Nanobody variants against a phage minor tail protein

The target is a minor tail protein from unclassified Caudoviricetes, possibly a single domain of it.

Target sequence: MMNFHDARALAIANGGPLWAAEGLRGTYYVSPDGYETADVWILVDGAEEYLLGGDEDYVPMDKPVTVVFKRSGELVRISSLEARPLLRDAADVHDPDPTPPA

Starting nanobody sequence: QVQLVESGGALVQPGGSLRLSCAASGFTFSLRFMRWYRQAPGKEREWVAYISYDGSDTSYEDSVKGRFTISRDDARNTVYLQMNSLKPEDTAVYYCAKRDVSEGFEPYDSWGQGTQVTVSS

The two are predicted to dock like this:
């Protein structure tokens, strides 16, 4: 079973190169605060400049939602419209072990 | 629609105690972390405390640690802030908040209207 910390690490490793390849502004970041269902972790990711710094100029249009399956560790990206129903029963979750600075 | 309503703010002398309440509706309270913030006149809003959805994890800003206690009552959809050993520096409007997401899945906080706490002689 993949825990939330490892799901964040997987998303960082997977999403950073994609963020750069799509030419999106800012530095890719995965929030330590996310959501949990029975089967998946729902991650809050995007530009560090918004997620930590509050700079709304770094909010991209139509960013997909990153989801990680707990059992398989499979990472998928779905539309915000598809993600919305998952939130109805999703609990807040926090990663207490933040990634150390490189 | 999300509603957060703070109450219990009052004028108290230094060293006094207050208990703030935040009544919540329009969302599944038992799934959400809850937070208290405060804003003194002319200052930025600052984080004070949080509590996890099941109450198992709590955290406090350094200047209130040991004096303030956050708690929750899921049966009443209410979060509390017990404030002891109050100091003039605690004078502020106190807000409860929860994490929310926009239609585009961008995080923001939903806030209450606030309750005024004044600590003075």
């Amino acid at each position: 079973m993949m825990n939330f910390h490892d799901a964040r690490a997987l998303a960082i490793a997977n999403g950073g190169p994609l963020w750069a390849a799509e030419g999106l502004r800012g530095t890719y970041y995965v929030s330590p605060d996310g959501y949990e269902t029975a089967d998946v972790w729902i991650l809050v990711d995007g530009a560090e400049e918004y997620l930590l710094g509050g700079d709304e100029d770094y909010v991209p249009m139509d960013k997909p939602v990153t989801v990680v399956f707990k059992r398989s560790g499979e990472l998928v990206r779905i539309s915000s419209l598809e993600a919305r129903p998952l939130l109805r029963d999703a609990a807040d979750v926090h990663d207490p072990d933040p990634t150390p600075p490189a | 629609q999300v509603q957060l309503v703070e109450s219990g703010g009052a004028l108290v002398q230094p060293g006094g105690s207050l208990r703030l309440s935040c009544a919540a509706s329009g969302f599944t309270f038992s799934l959400r972390f809850m937070r208290w913030y405060r804003q003194a006149p002319g200052k930025e809003r600052e984080w004070v405390a949080y509590i996890s959805y099941d109450g198992s994890d709590t955290s406090y800003e350094d200047s209130v640690k040991g004096r303030f206690t956050i708690s929750r009552d899921d049966a009443r959809n209410t979060v509390y802030l017990q404030m002891n050993s109050l100091k003039p520096e605690d004078t502020a409007v106190y807000y409860c908040a929860k994490r929310d997401v926009s239609e585009g899945f961008e995080p923001y906080d939903s806030w209450g209207q606030g309750t005024q706490v004044t600590v003075s002689s």

All structures and binding changes described here are computed predictions, not laboratory measurements.

The first variant, F33S in CDR1 (numbering each chain sequentially), is predicted to bind better than the starting design. The binder's Phe33 lies against target Asp92, Val93 and His94 and makes a backbone hydrogen bond to Asp92. Serine gives up that packing but keeps the bond and adds another to Asp92, suggesting that a small polar side chain suits this stretch of target strand. F33S is carried forward.

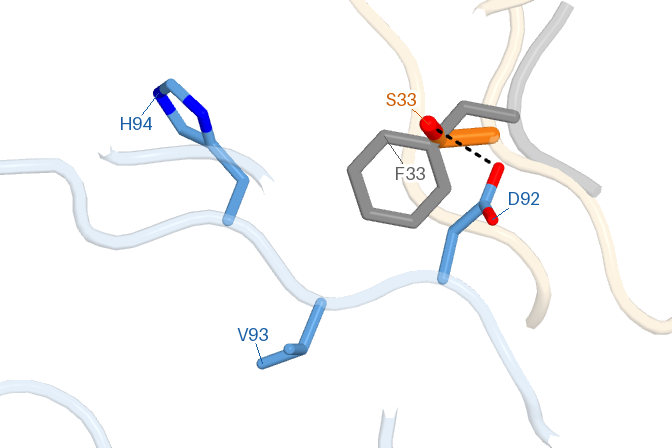
F33S is shown with the old side chain in gray, the new one in orange, and target Asp92, Val93 and His94 in blue. Each close-up shows one of several predicted models, with close polar atoms joined by dashes; a bond that most other predictions lack is treated as absent in the text.

F105L, in CDR3, is strongly disfavored by the calculation. The phenylalanine ring spans target Val65 and the helical residues Ser80, Ala83, Arg84 and Leu87. Leucine no longer reaches Ala83 or Arg84, and the binder's Pro107 also loses its packing and backbone hydrogen bond with target Tyr50. Leucine is hydrophobic too, but is probably too small to cover this surface.

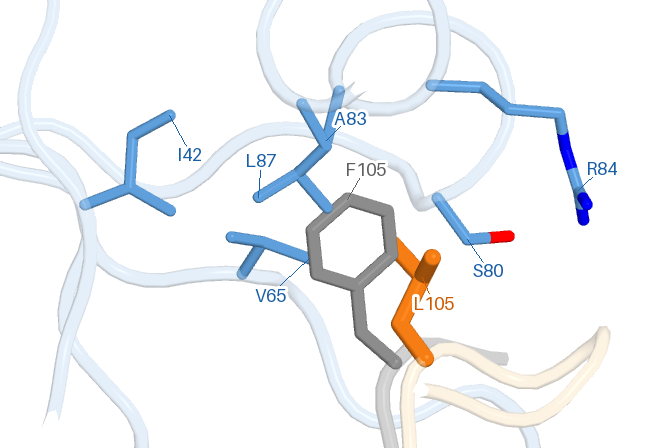
F105L is shown among target Ile42, Val65, Ser80, Ala83, Arg84 and Leu87.

V101F ranks far lower than the best design so far. The binder's Val101, in CDR3, rests against target Tyr35. With phenylalanine there, the nanobody cannot be placed reliably on the target, so there are no new contacts to explain the result.

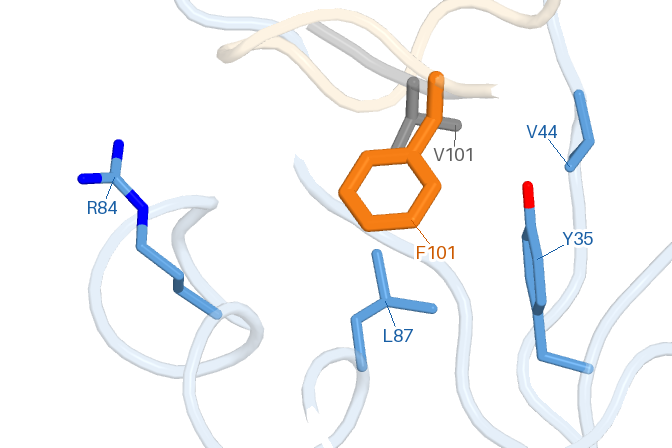
V101F appears with target Tyr35, Val44, Arg84 and Leu87.

The neighboring substitution D100Y is expected to hurt binding greatly. Aspartate and tyrosine both only graze target Tyr35, yet the binder's Pro107 loses its packing and hydrogen bond with target Tyr50. The effect may be indirect, with Asp100 helping to shape CDR3.

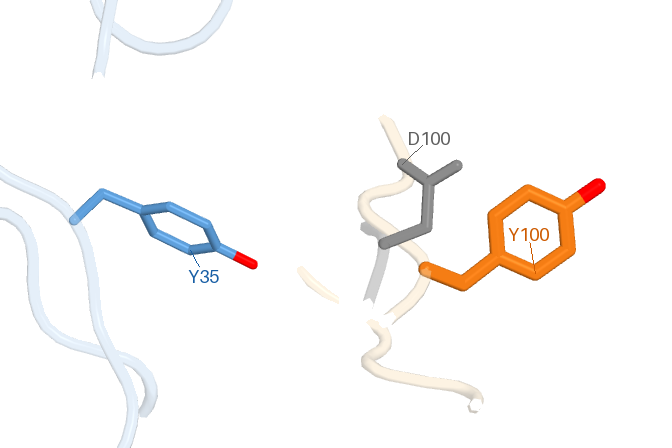
D100Y is drawn beside target Tyr35.

With E103R, the nanobody is predicted to bind much worse. Its Glu103 makes a backbone hydrogen bond to target Arg84, whereas arginine scarcely meets that residue, plausibly because the two positive charges repel. The binder's Glu106 gains a hydrogen bond to target Tyr50 but leaves target Val59. Meanwhile binder Pro107 loses its own bond to that tyrosine, and binder Arg32 stops packing against target Asp92.

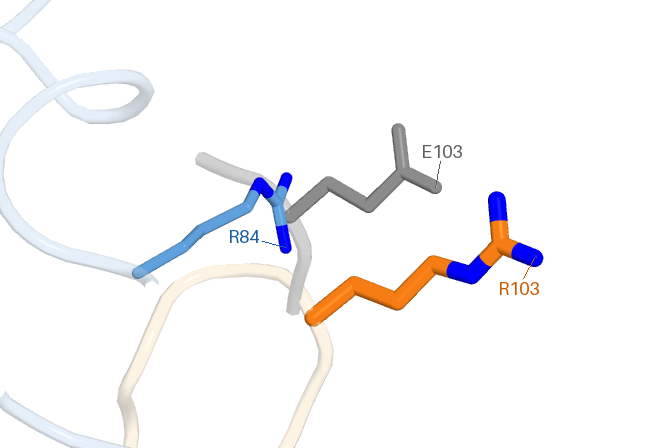
E103R is shown next to target Arg84.

Y50H, in the binder's CDR2, is predicted to impair binding severely. The binder's Tyr50 leans on target His94, and the shorter histidine finds no lasting contact, so reach may matter here. Binder Phe105 also shifts, touching target Ile42 while letting go of Ser80 and Arg84.

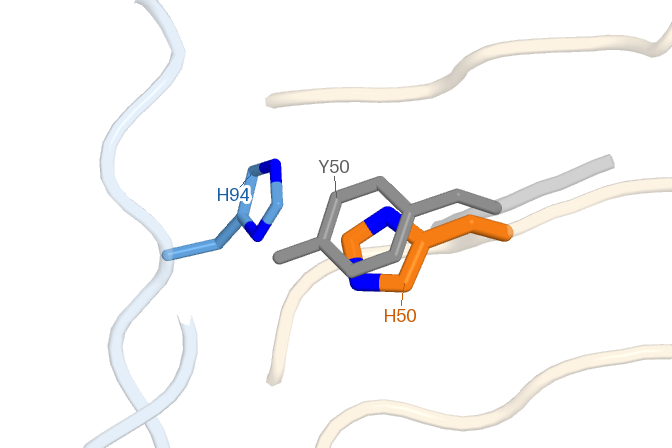
The binder's Y50H is drawn with target His94.

The calculation strongly disfavors P107G. The binder's Pro107 nestles against target Val44, Tyr50 and Leu51 and makes a backbone hydrogen bond to that tyrosine. Glycine holds none of these contacts, and the nanobody shifts on the target. Binder Ser33 now packs against target Asp92 and binder Tyr53 bonds to target Glu36, but binder Phe105 comes away from target Val65, Ser80 and Ala83. Proline probably provides both a nonpolar surface and a stiff backbone that positions the loop.

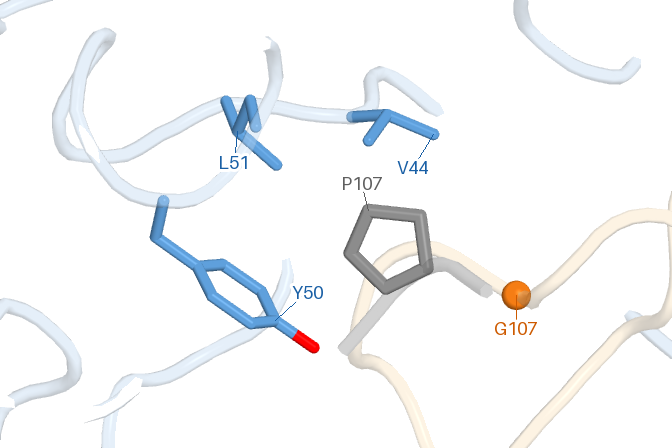
P107G is shown with target Val44, Tyr50 and Leu51.

S33R ranks far below the best design so far. Like serine, arginine makes the backbone hydrogen bond to target Asp92. It lacks serine's second bond there, but packs against target Asp92 and His94, hydrogen bonds to His94 and forms a salt bridge with target Asp33. Binder Phe105 moves from target Ser80 and Arg84 toward Tyr35 and Ile42. The added contacts do not explain the drop, though the preference for serine over both phenylalanine and arginine suggests that bulk here disturbs the fit.

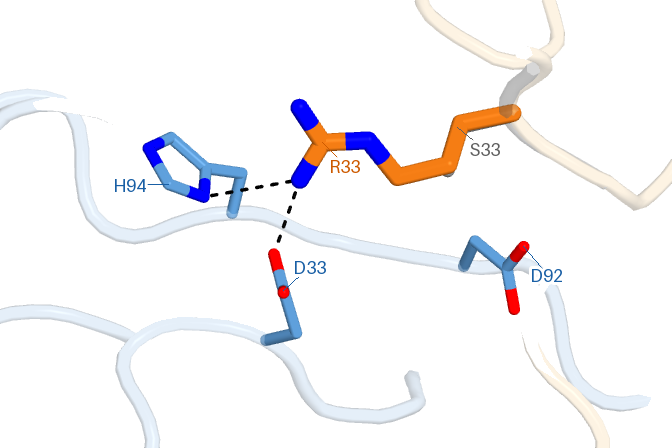
The binder's S33R appears with target Asp33, Asp92 and His94.

The combined variant L31Y/Y50T/E103D/P107K is predicted to bind far worse. Beforehand, binder Leu31 lies along target Asp89 to Asp92, binder Tyr50 meets target His94, binder Glu103 bonds to target Arg84, and binder Pro107 sits against target Val44, Tyr50 and Leu51. Afterward there is no dependable model of the complex. Several parts of the interface change at once, so no single substitution can be blamed.

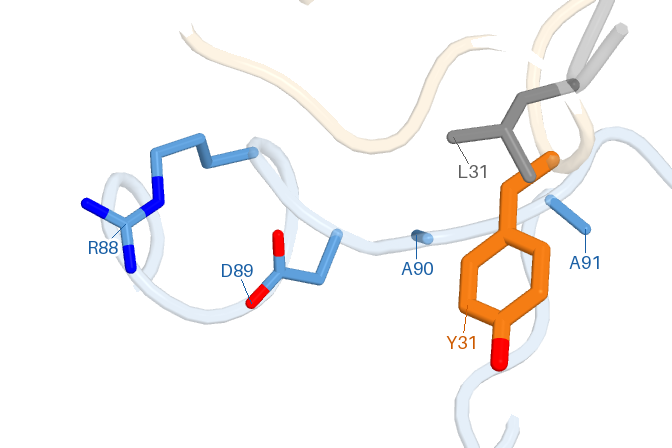
L31Y is shown with target Arg88, Asp89, Ala90 and Ala91.

Y53H/V101Y/F105W/E106L is disfavored by the calculation. The binder's His53 and Tyr101 keep their predecessors' contacts with target Ala91 and Tyr35, respectively, so a ring at position 101 can be accommodated in this setting. Binder Trp105 retains target Val65 and Leu87 but trades Ser80, Ala83 and Arg84 for Tyr35. Binder Leu106 stays on target Tyr50 and exchanges Val59 for Gly54. Backbone hydrogen bonds to target Tyr50 now come from binder Gly104 and Leu106, while binder Pro107 loses that tyrosine and target Val44. CDR3 appears to rearrange, but the cause is not isolated.

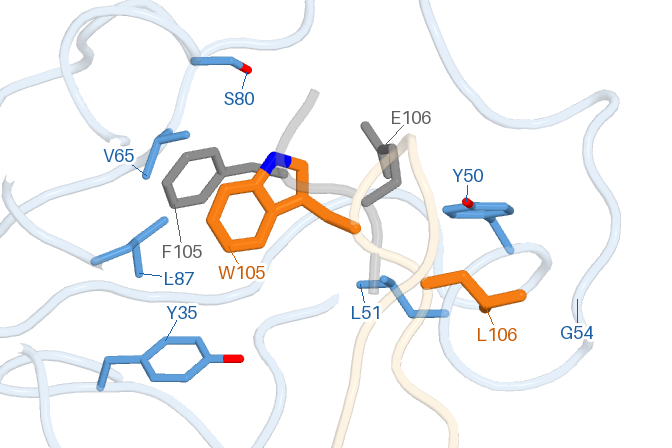
F105W and E106L are drawn with target Tyr35, Tyr50, Leu51, Gly54, Val65, Ser80 and Leu87.

E106I is predicted to improve binding. The binder's Glu106 lies against target Tyr50 and Val59, and isoleucine touches the same pair. The likely gain is in the chemistry, since a branched hydrocarbon suits an aromatic ring and a valine better than a carboxylate, which is costly to shield from water. E106I joins F33S in the best design so far.

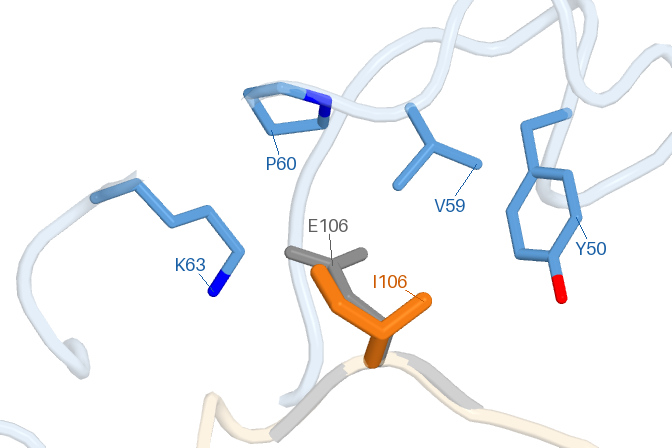
E106I is shown with target Tyr50, Val59, Pro60 and Lys63.

G104E leaves predicted binding about the same. The binder's Gly104 only brushes target Ser80, whereas glutamate hydrogen bonds to it and forms a salt bridge with target Arg84. Binder Arg35 also gains a hydrogen bond to target His94. However, the new carboxylate sits near target Asp62, and repulsion may cancel these gains. The substitution is not kept from this variant.

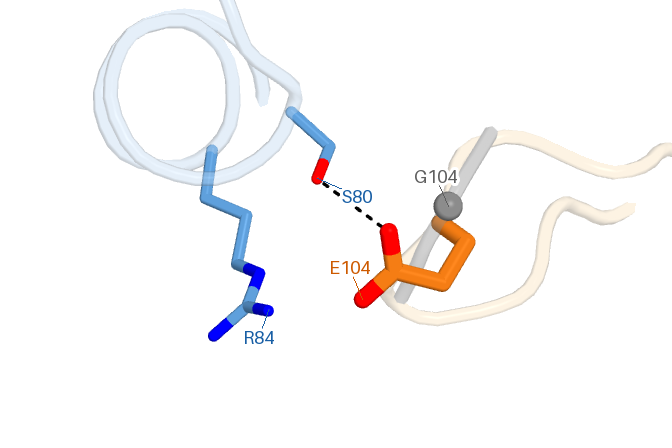
G104E appears beside target Ser80 and Arg84.

P107L is expected to hurt binding. Leucine keeps proline's contact with target Val44, but lies against target Asp33 and Tyr35 in place of Tyr50 and Leu51, and the backbone hydrogen bond is gone. Binder Arg99 also loses its packing against target Asp33. A larger nonpolar side chain thus finds contacts, but apparently cannot reproduce the fit of the proline ring.

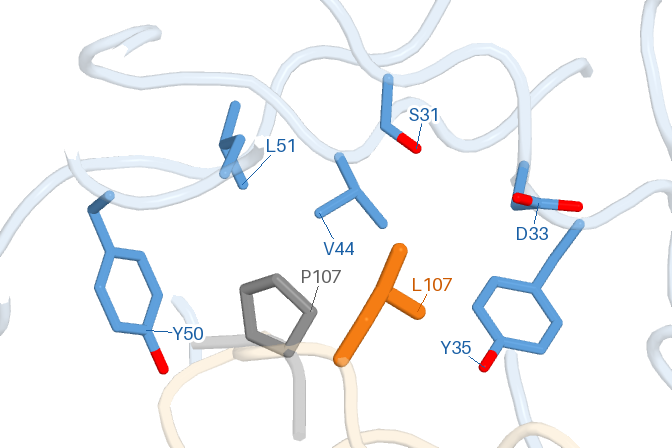
P107L is shown among target Ser31, Asp33, Tyr35, Val44, Tyr50 and Leu51.

R32N/R99P/G104E/F105L ranks far lower than the best design so far. In that design, binder Arg32 forms a salt bridge with target Asp92 and bonds to the backbone of Ala90, while binder Arg99 bonds to the backbone of target Asp33 and packs against it and Val44. Binder Gly104 and Phe105 face the target helix around Ser80. The variant yields no trustworthy placement to compare with these contacts. F105L, strongly disfavored alone, is a plausible contributor, but the effects of replacing the two arginines cannot be separated from it.

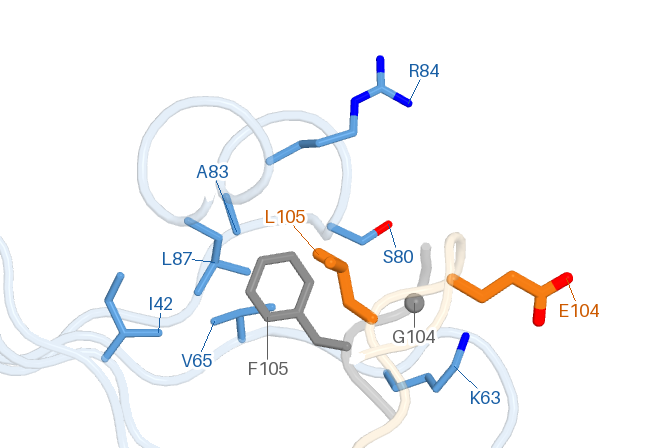
F105L and G104E are drawn with target Ile42, Lys63, Val65, Ser80, Ala83, Arg84 and Leu87.

The CDR2 variant Y53L is predicted to bind worse. The binder's Tyr53 rests on target Ala91, whereas leucine only skims Ala91 and Asp92, and binder Leu31 loses its contact with target Ala90. A flat ring probably covers this strand better, which fits with histidine keeping the contact in the earlier combination.

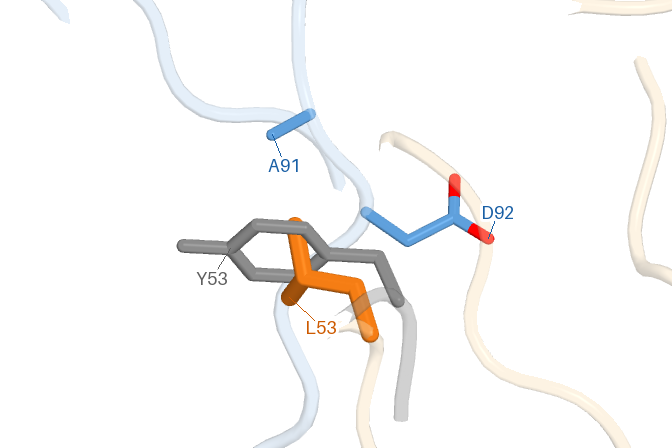
Y53L is shown beside target Ala91 and Asp92.

R99K/S102D/E103Q/G104E is favored by the calculation. Binder Lys99 still packs against target Asp33, but lacks arginine's hydrogen bond to that backbone and its contact with target Val44. Binder position 102 has no stable contact as serine or aspartate. Binder Glu103, which by now only grazes target Ser80 and Arg84, becomes a glutamine that packs against Arg84 and makes a backbone hydrogen bond to it. Binder Glu104 again bonds to target Ser80 and pairs with Arg84 while lying near Asp62. Elsewhere, binder Arg35 gains a hydrogen bond to target His94, and binder Phe105 reaches target Ile42.

Since G104E alone makes little difference, the gain seems to need at least one of the other substitutions. Removing the charge at binder position 103 may make an adjacent glutamate more useful, but no variant tests that pair alone. All four are carried forward.

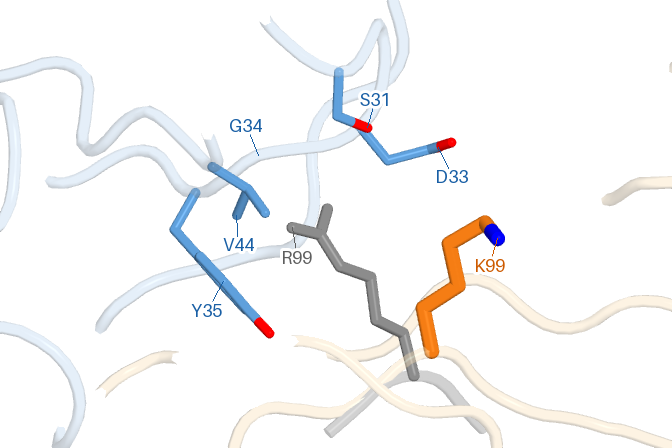
R99K is shown with target Ser31, Asp33, Gly34, Tyr35 and Val44.

L31K, in CDR1, ranks about level with the best design so far. Lysine preserves leucine's packing against target Ala90 and Ala91 and the backbone-to-backbone hydrogen bond with Asp92. At target Asp89, packing gives way to a hydrogen bond to the backbone. The hydrocarbon stem of lysine probably stands in for leucine, and the main-chain bond is available to either. The binder keeps Leu31.

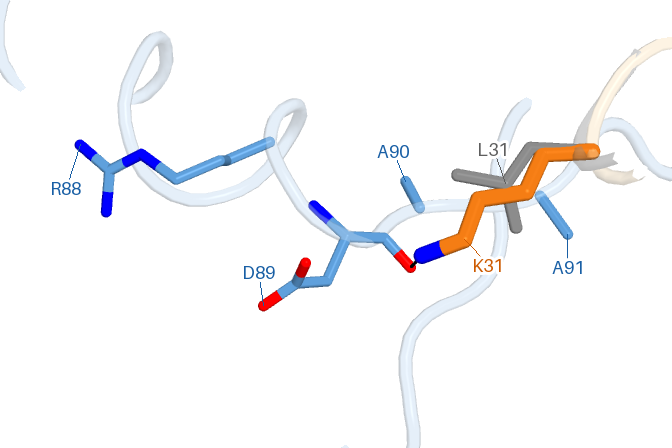
L31K appears with target Arg88, Asp89, Ala90 and Ala91.

The best design overall carries F33S/R99K/S102D/E103Q/G104E/E106I. It is predicted to bind far better than the starting nanobody, and its interface is modelled with confidence.

Final sequence: QVQLVESGGALVQPGGSLRLSCAASGFTFSLRSMRWYRQAPGKEREWVAYISYDGSDTSYEDSVKGRFTISRDDARNTVYLQMNSLKPEDTAVYYCAKKDVDQEFIPYDSWGQGTQVTVSS

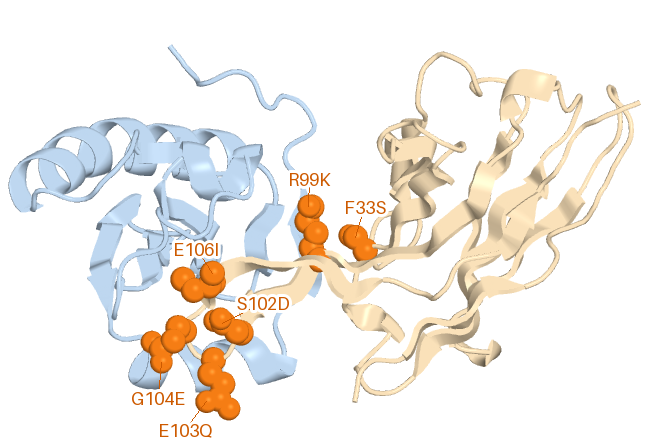
The whole final complex is shown with the target in pale blue, the binder in pale orange and the side chains that differ from the start as orange spheres.

The predictions favor a binder whose CDR3 lays well-fitted nonpolar side chains on the target. Phenylalanine at binder position 105 covers target Ile42, Val65 and the helix from Ser80 to Leu87. Isoleucine at 106 suits target Tyr50 and Val59, proline at 107 holds target Val44, Tyr50 and Leu51, and valine at 101 meets target Tyr35. Alongside these, binder Gln103 and Glu104 engage target Arg84, although they are favored only as a set with binder Lys99 and Asp102.

The other main contact runs along target Asp89 to His94. Here the predictions favor backbone hydrogen bonds from binder positions 31 and 33 to target Asp92, with leucine or lysine at 31 and a small polar serine at 33. Binder Tyr50 and Tyr53 cover target His94 and Ala91. Binder Arg32 and Arg35 supply salt bridges to target Asp92 and Asp33, though neither arginine is tested alone.

The calculation argues against bulk at binder position 33, arginine at 103, lone aromatic substitutions at 100 or 101, smaller side chains at 50, 53 or 105, and replacing Pro107. Extra contacts do not by themselves improve predicted binding, and variants that pull Phe105 off the target helix or Pro107 off target Tyr50 consistently rank lower.